Redesigning a nanobody against anaerobic nitrite reductase Glb1-1

The target is anaerobic nitrite reductase Glb1-1 from fabids: MGTLDTKGFTEEQEALVVKSWNAMKKNSAELGLKLFLKIFEIAPSAQKLFSFLKDSKVPLEKNTKLKPHAMSVFLMTCESAVQLRKSGKVTVRESSLKKLGANHFKYGVVDEHFEVTKFALLETIKEAVPEMWSPAMKNAWGEAYDQLVNAIKSEMKPSS

The starting nanobody, numbered sequentially like the target, is: QVQLQESGGGLVQAGGSLRLSCVASGRIDGFSLMVWFRQAPGKERKFVAAIFREDTYYAESVKGRFTISRDNAKNTVHLQMNSLKPEDTAVYYCHSFDGFVGTEYWGKGTQVTVSS

Structure prediction before any mutation:
Amino acid sequence: MGTLDTKGFTEEQEALVVKSWNAMKKNSAELGLKLFLKIFEIAPSAQKLFSFLKDSKVPLEKNTKLKPHAMSVFLMTCESAVQLRKSGKVTVRESSLKKLGANHFKYGVVDEHFEVTKFALLETIKEAVPEMWSPAMKNAWGEAYDQLVNAIKSEMKPSS
Amino acid sequence: QVQLQESGGGLVQAGGSLRLSCVASGRIDGFSLMVWFRQAPGKERKFVAAIFREDTYYAESVKGRFTISRDNAKNTVHLQMNSLKPEDTAVYYCHSFDGFVGTEYWGKGTQVTVSS
């Protein structure tokens, strides 16, 4: 038995994701901001998803609410992706996924937003740990992110 | 819906200690980052410390002096502030945010004043 129970994600891929995440998590504030700036560079309209940006007249980099929010999202995204793939088992609580899904549904998140975020995330990781970056690392994080997105999408419905 | 309430601020001499608390009303799931910010007059809010699950994060200016911790039973986050300096004088805010998109939550803040 050389393959994990989960298709397209091996023990080697899991180890790559876990190792690189452990190397990155100390820098989550800077990496989170970088992730969001990349998202908004690619898809400026995505800014409309964030109410705290609608009231601001300053450049994105100077918005005092963006960096802490971006840190939170980066930590949540990466940790959730790692937890879904740690030991090949899903460990994300069902209630957390329901809340994430409901919020994404409520704010009108669509597939394009997930695709832009995936690209921005992979570029952020590449820049954060260039010594670990490889086609294998890219595939491992991409698959981990895709599985997280699929779990969120399965819960995208009204919260009431 | 989450409401955040800070307490524990006050006036203290340099070198002293204070312990801030942030009580959350409503559910805080395990994927929420709980953050302390501070804001001196006329300046932007600055990151101080954060806790995500078991992991803690600190601004360089407070590392080794401040300790963030969580009491899940009381739905409370604490900031133990030791070796306080006049530069630590600020309004301290508790903050959390609800996923990738959603509503940010801020407390009303608690004043910390460190006299020289």
């Amino acid at each position: 038995m050389g393959t994990l129970d989960t298709k397209g994600f091996t023990e080697e891929q899991e180890a790559l994701v876990v190792k690189s995440w452990n190397a990155m998590k100390k820098n989550s504030a800077e990496l989170g901001l970088k992730l969001f700036l990349k998202i908004f560079e690619i898809a400026p309209s995505a800014q409309k998803l964030f109410s705290f940006l609608k009231d601001s007249k300053v450049p994105l980099e100077k918005n005092t609410k963006l960096k802490p929010h971006a840190m939170s999202v980066f930590l949540m995204t990466c940790e959730s992706a790692v937890q879904l793939r740690k030991s090949g088992k899903v460990t994300v609580r069902e209630s957390s996924l329901k809340k994430l899904g409901a919020n994404h549904f409520k704010y009108g998140v669509v597939d394009e937003h997930f695709e832009v975020t995936k690209f921005a995330l992979l570029e952020t990781i590449k820049e954060a740990v260039p010594e670990m970056w490889s086609p294998a690392m890219k595939n491992a994080w991409g698959e981990a992110y895709d599985q997280l997105v699929n779990a969120i999408k399965s819960e995208m419905k009204p919260s009431s | 819906q989450v409401q955040l309430q800070e307490s524990g601020g006050g006036l203290v001499q340099a070198g002293g200690s204070l312990r801030l608390s942030c009580v959350a009303s409503g559910r805080i799931d395990g994927f929420s980052l709980m953050v302390w910010f501070r804001q001196a007059p006329g300046k932007e809010r600055k990151f101080v410390a954060a806790i995500f699950r078991e992991d803690t994060y600190y601004a360089e200016s407070v590392k080794g002096r401040f300790t963030i911790s969580r009491d899940n039973a009381k739905n409370t986050v604490h900031l133990q502030m030791n070796s306080l300096k006049p530069e630590d004088t600020a309004v301290y805010y508790c903050h959390s945010f609800d996923g990738f998109v959603g509503t940010e939550y801020w407390g009303k803040g608690t004043q910390v004043t460190v006299s020289s």

Every structure described here, and every gain, loss or tie, is a computational estimate rather than a measurement.

The first candidate changes the binder's arginine 27 to tryptophan in CDR1, and phenylalanine 52 to lysine and arginine 53 to asparagine in CDR2. Arg27 lies near the like-charged target Arg93, Phe52 rests against target Leu75, Met76 and Glu79, and Arg53 forms a salt bridge with that glutamate. The candidate ranks far lower than the starting design, which remains the incumbent. No reliable pose emerges, plausibly because a hydrophobic contact and a charge pair disappear together.

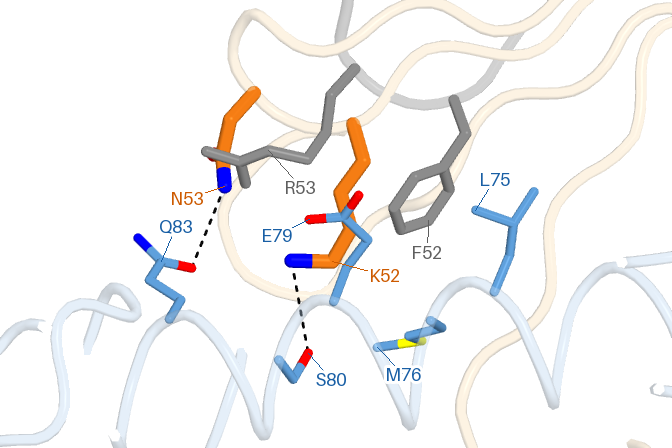
Phenylalanine 52 to lysine and arginine 53 to asparagine near target Leu75, Met76 and Glu79, with old side chains gray, new ones orange and target residues blue. Dashes in these pictures mark polar contacts in a single prediction; the text goes by what most predictions agree on, which may be fewer bonds.

Next come aspartate 29 to serine, glycine 30 to serine, aspartate 55 to glutamate and threonine 103 to arginine. Asp29 grazes target Ser96, Gly30 has no stable partner, Asp55 pairs with target Lys25, and Thr103 hydrogen-bonds to target Tyr107. The set is computed to be unfavorable. Its placement is uncertain, so contacts cannot explain the loss.

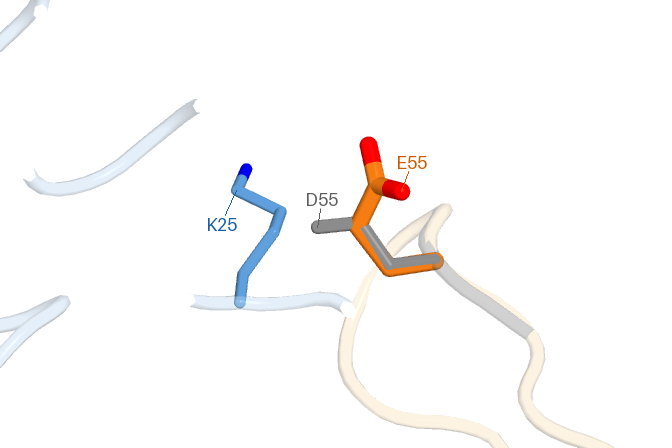
Aspartate 55 to glutamate beside target Lys25, overlaid on the incumbent's pose.

The third candidate changes phenylalanine 31 to tryptophan and serine 32 to asparagine in CDR1, with phenylalanine 100 to tryptophan and glycine 102 to methionine in CDR3. Phe31 touches target Met76, Ser80 and Val92. Phe100 lies against target Phe36, Phe50 and Val73, its backbone bonded to target His69. Ser32 has no lasting contact, and Gly102 only brushes target Tyr107. This candidate ranks higher and becomes the incumbent.

Trp31 extends its contacts to target Glu79 and Gln83. Trp100 occupies a different, largely hydrophobic target patch that includes Met76, Val90, Val92, Leu97 and Leu100, while Met102 meets target Phe50 and Asn32 stays free. The larger rings probably bury more nonpolar surface, though the four changes share the credit.

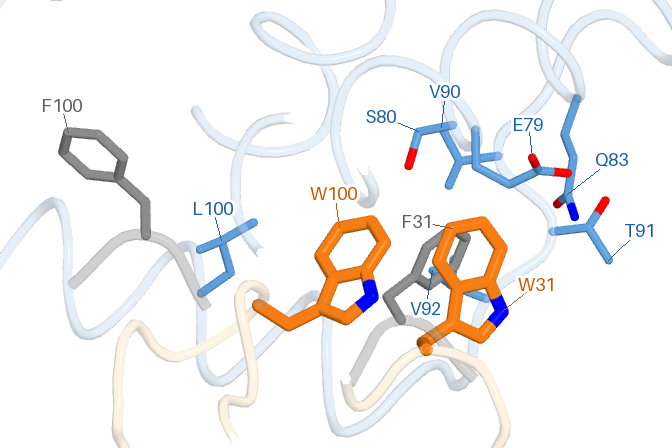
Phenylalanines 31 and 100 to tryptophan among target Glu79, Gln83, Val92 and Leu100, with the old binder overlaid on the new pose.

The next changes are arginine 27 to tyrosine, tyrosine 57 to glutamine and glutamate 104 to tyrosine. Arg27 touches target Arg93, and Glu104 grazes target Lys65. Tyr57, in CDR2, bonds to the target's backbone at Lys25 and contacts its Lys26, Met71 and Leu75. The result is computed to be strongly unfavorable, with no dependable pose. Losing the well-connected Tyr57 ring is one possible cause.

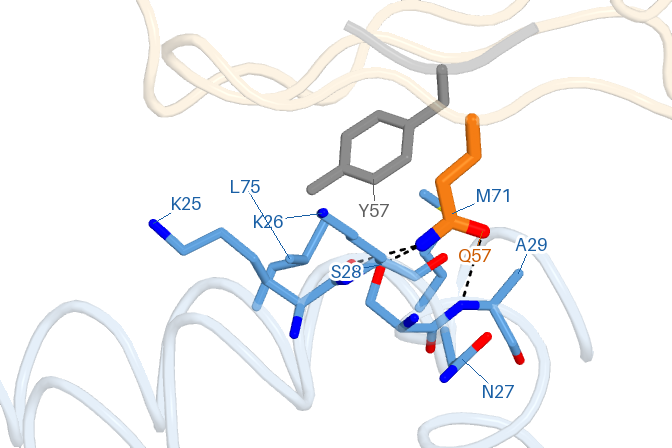
Tyrosine 57 to glutamine near target Lys25, Lys26, Met71 and Leu75.

A single CDR3 change follows, phenylalanine 97 to valine, where the ring touches target His69 and Ser72. It ranks far higher and is carried forward. Val97 sits against target Pro68 and Ser72. Elsewhere, Asp29 reaches target Arg93, Asp98 reaches target Met76, and Trp100 hydrogen-bonds to target Thr77, although Trp31 leaves target Ser80. A smaller side chain may let the loop settle more closely against the helix.

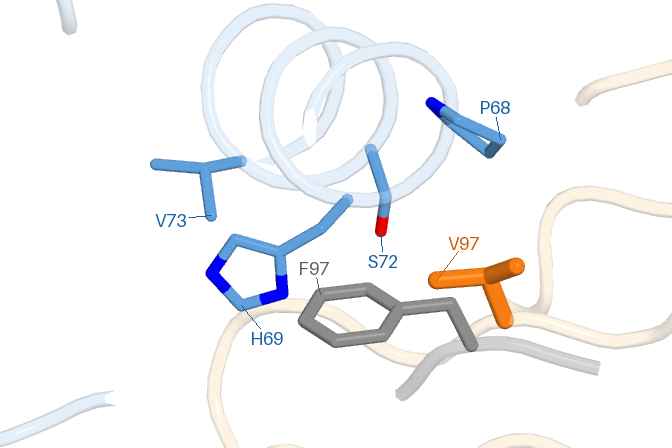
Phenylalanine 97 to valine beside target Pro68, His69 and Ser72.

The sixth candidate changes valine 97 to tyrosine, replacing the side chain that meets target Pro68 and Ser72. This is computed to be strongly unfavorable. Tyr97 gains a hydrogen bond to target His69, but the Gly99 backbone loses its bond to target Ser72, and Asp29 and Asp98 give up their recent packing. As with phenylalanine, a ring here seems to hinder the loop's fit.

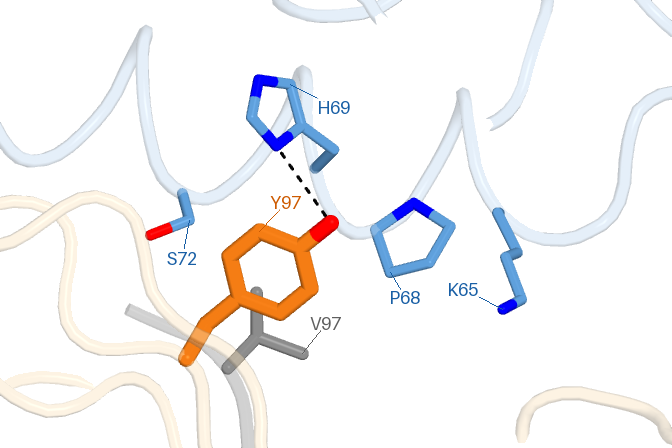
Valine 97 to tyrosine beside target Pro68, His69 and Ser72.

Another candidate combines leucine 33 to aspartate, arginine 53 to phenylalanine, glycine 99 to alanine and valine 101 to leucine. Leu33 in CDR1 covers target Met71 and Ser72, Arg53 pairs with target Glu79, Gly99 bonds to target Ser72, and Val101 touches target Lys99. It ranks far lower and cannot be placed with confidence. A charge against methionine and a lost salt bridge could both contribute.

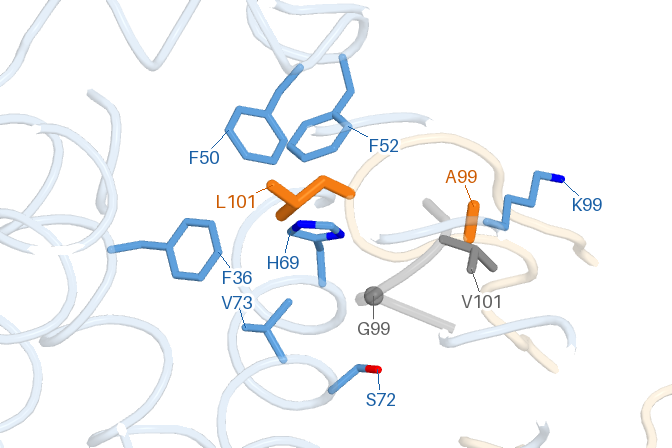
Valine 101 to leucine and glycine 99 to alanine near target Phe50, Ser72 and Lys99, overlaid on the incumbent's pose.

The eighth candidate changes phenylalanine 52 to aspartate, aspartate 55 to lysine, aspartate 98 to alanine and valine 101 to isoleucine. Phe52 covers target Leu75, Met76 and Glu79, the aspartates pair with target Lys25 and Arg93 respectively, and Val101 meets target Lys99. The combination is computed to be strongly unfavorable. The binder adopts a different pose: Asp52 scarcely reaches target Glu79, Lys55 pairs with that glutamate but lies near target Lys25, Ala98 makes only glancing contacts, and Ile101 meets target Phe36. Altered packing and charge in CDR2 may drive the move.

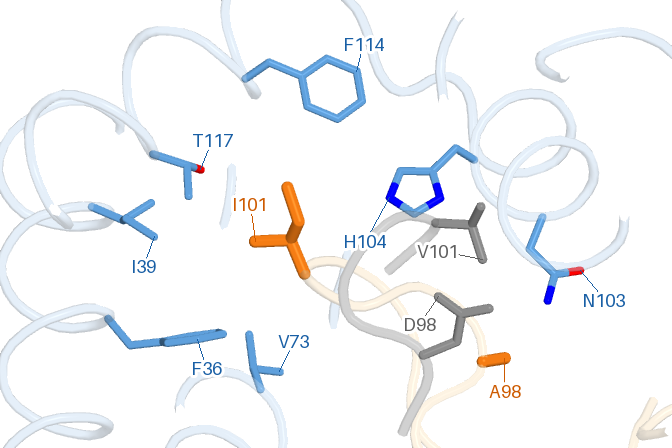
Valine 101 to isoleucine and aspartate 98 to alanine near target Phe36 and Asn103, with the old binder overlaid on the new pose.

Threonine 56 to proline alters a CDR2 residue with no regular target partner. The effect is computed to be about neutral, and the incumbent stays. Pro56 also makes no lasting contact, which probably explains the tolerance.

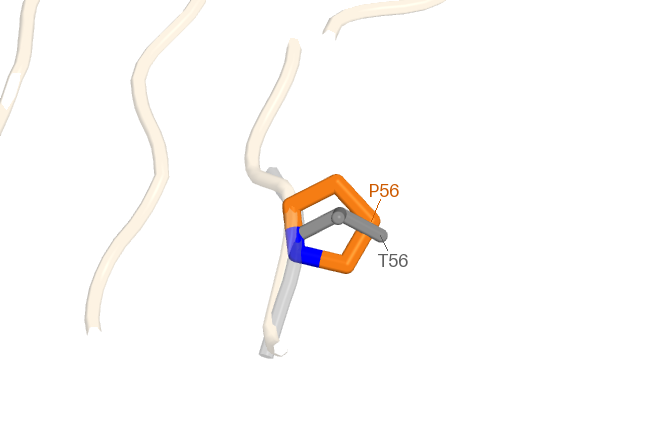
Threonine 56 to proline, with no target residue near enough to show.

The tenth candidate changes tryptophan 100 to phenylalanine. Trp100 contacts target Met76, Ser80, Val92 and Leu100 and bonds to target Thr77. The candidate ranks far lower. Phe100 stays in the same patch but lacks the Ser80 contact and the hydrogen bond, while binder Phe52 and Asp98 lose touch with target Met76. This isolates the value of tryptophan, whose larger ring likely fills the site better.

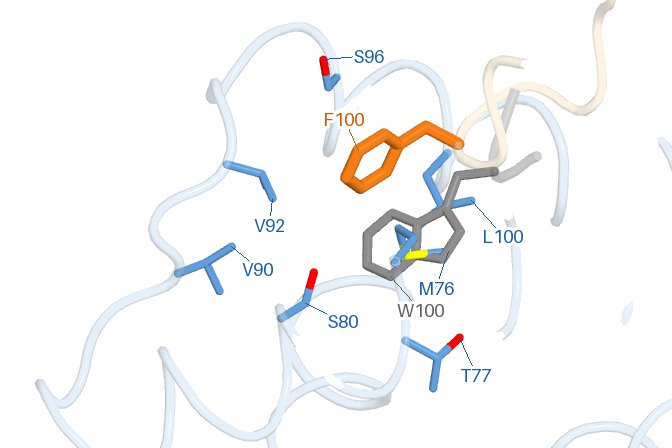
Tryptophan 100 to phenylalanine among target Met76, Thr77, Val92 and Leu100.

Next, tryptophan 100 to phenylalanine joins aspartate 29 to serine, asparagine 32 to alanine and valine 97 to isoleucine. In the incumbent, Asp29 forms a salt bridge and Asn32 a hydrogen bond with target Arg93, while Val97 and Trp100 sit as described. The set is computed to be strongly unfavorable. Ser29 and Ala32 release Arg93, Ile97 adds contact with target His69, and Phe100 again misses target Thr77. Phe100 alone could account for the drop, so the other changes are hard to judge.

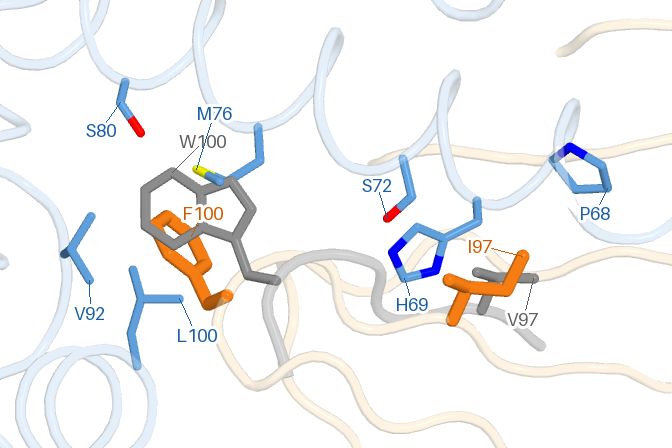
Tryptophan 100 to phenylalanine and valine 97 to isoleucine near target Pro68, His69, Met76 and Val92.

Asparagine 32 to glutamate replaces the amide that bonds to target Arg93. It ranks far lower. Although opposite charges might be expected to pair, Glu32 finds no stable partner. The pose shifts, separating Leu33 from target Met71 and Phe52 from target Leu75, which suggests that the longer, charged side chain fits poorly.

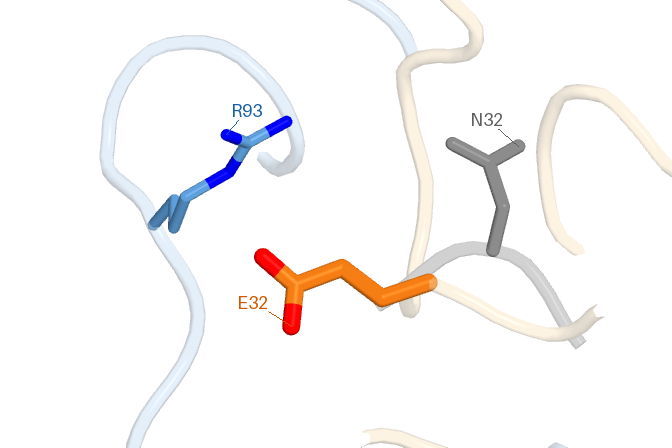
Asparagine 32 to glutamate near target Arg93, with the old binder overlaid on the new pose.

The thirteenth candidate changes glycine 30 to serine, aspartate 98 to asparagine and valine 101 to threonine. Gly30 has no steady partner, Asp98 touches target Met76 and pairs with target Arg93, and Val101 meets target Lys99. The trio is computed to be favorable and gives the new incumbent. Ser30 stays free, Asn98 keeps the Met76 contact without the salt bridge, and Thr101 adds target Ser96. Neutral polar groups may suit this spot, but no single change can be credited.

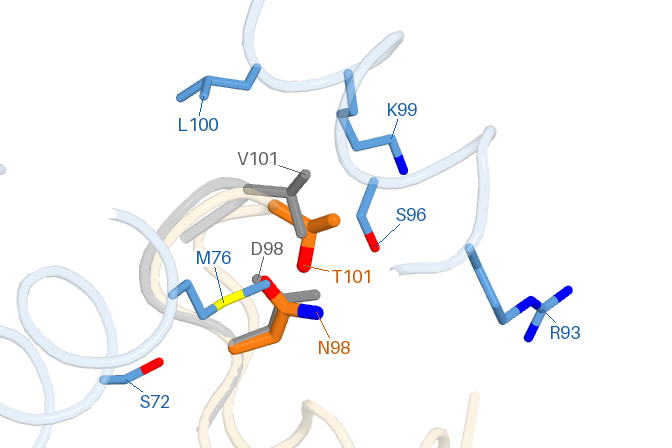
Aspartate 98 to asparagine and valine 101 to threonine near target Met76, Arg93, Ser96 and Lys99.

Aspartate 55 to leucine replaces the salt-bridge partner of target Lys25. The candidate ranks about level, and the incumbent is kept. Leu55 lies against the same lysine, so nonpolar packing may make up for the lost charge pair.

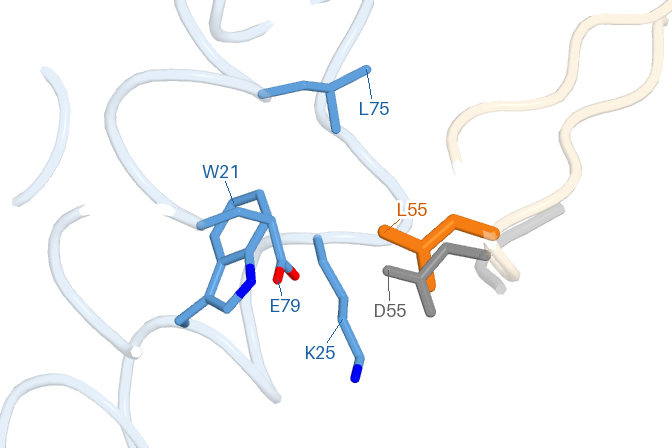
Aspartate 55 to leucine near target Trp21, Lys25 and Leu75.

Tryptophan 31 to glutamate replaces a ring that spans target Met76, Glu79, Gln83, Thr91 and Val92 and hydrogen-bonds to the threonine. The change is computed to be unfavorable. Glu31 retains only Met76, probably because it covers less surface and brings negative charge toward target Glu79.

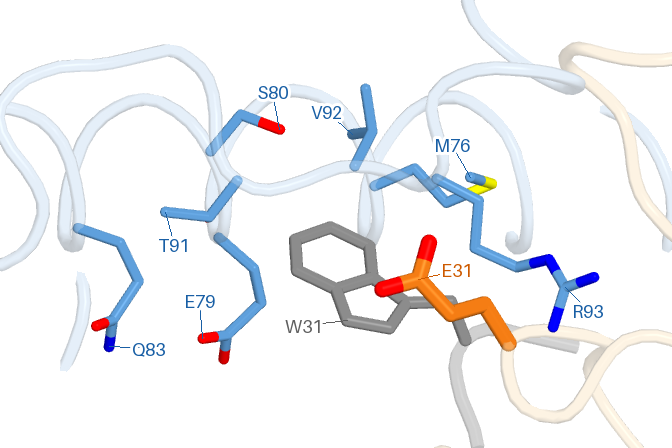
Tryptophan 31 to glutamate among target Met76, Glu79, Gln83 and Thr91.

The sixteenth candidate changes aspartate 29 to asparagine, phenylalanine 52 to leucine and glycine 99 to proline. Asp29 touches target Arg93, Phe52 covers target Leu75 and Met76, and the Gly99 backbone bonds to target Ser72. It ranks far lower and yields no trustworthy pose. Proline restricts the backbone and lacks an amide hydrogen, so it may distort CDR3, though the other changes could also matter.

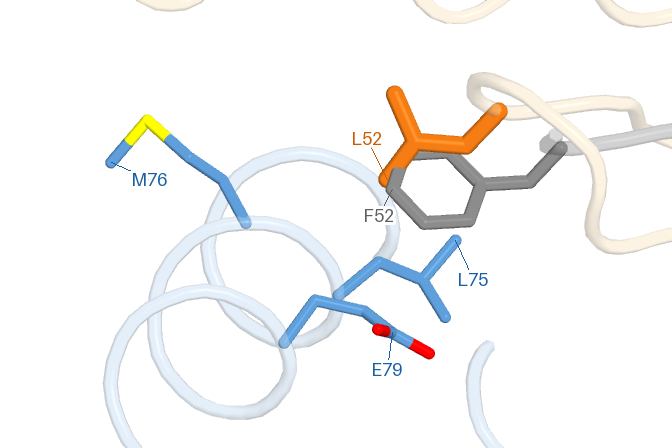
Phenylalanine 52 to leucine beside target Leu75, Met76 and Glu79.

The best design overall is the thirteenth candidate, which carries Ser30, Trp31, Asn32, Val97, Asn98, Trp100, Thr101 and Met102. It ranks far higher than the start, and its interface is predicted with confidence.

Its sequence is: QVQLQESGGGLVQAGGSLRLSCVASGRIDSWNLMVWFRQAPGKERKFVAAIFREDTYYAESVKGRFTISRDNAKNTVHLQMNSLKPEDTAVYYCHSVNGWTMTEYWGKGTQVTVSS

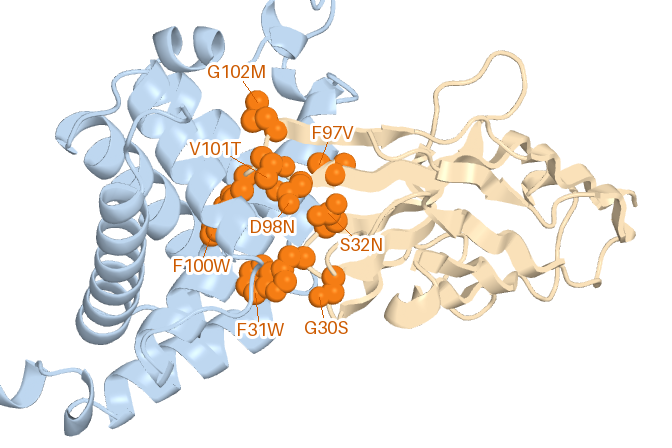
The final complex, with the target pale blue, the binder pale orange and side chains that differ from the start as orange spheres.

The predictions favor a binder that covers the target surface around Met76, Val92 and Leu100 with large rings. Single changes support tryptophan at binder positions 100 and 31, a compact valine at 97, and asparagine over glutamate at 32. Evidence from combined changes is less direct, but it favors keeping hydrophobic Leu33, Phe52 and Tyr57 along target Met71 and Leu75, a positive Arg53 opposite target Glu79, a flexible Gly99 at target Ser72, and neutral polar residues at binder positions 98 and 101. Binder position 55 tolerates leucine, and 56 tolerates proline. The predictions disfavor an aromatic ring at 97, a smaller ring at 100, and glutamate at 31 or 32.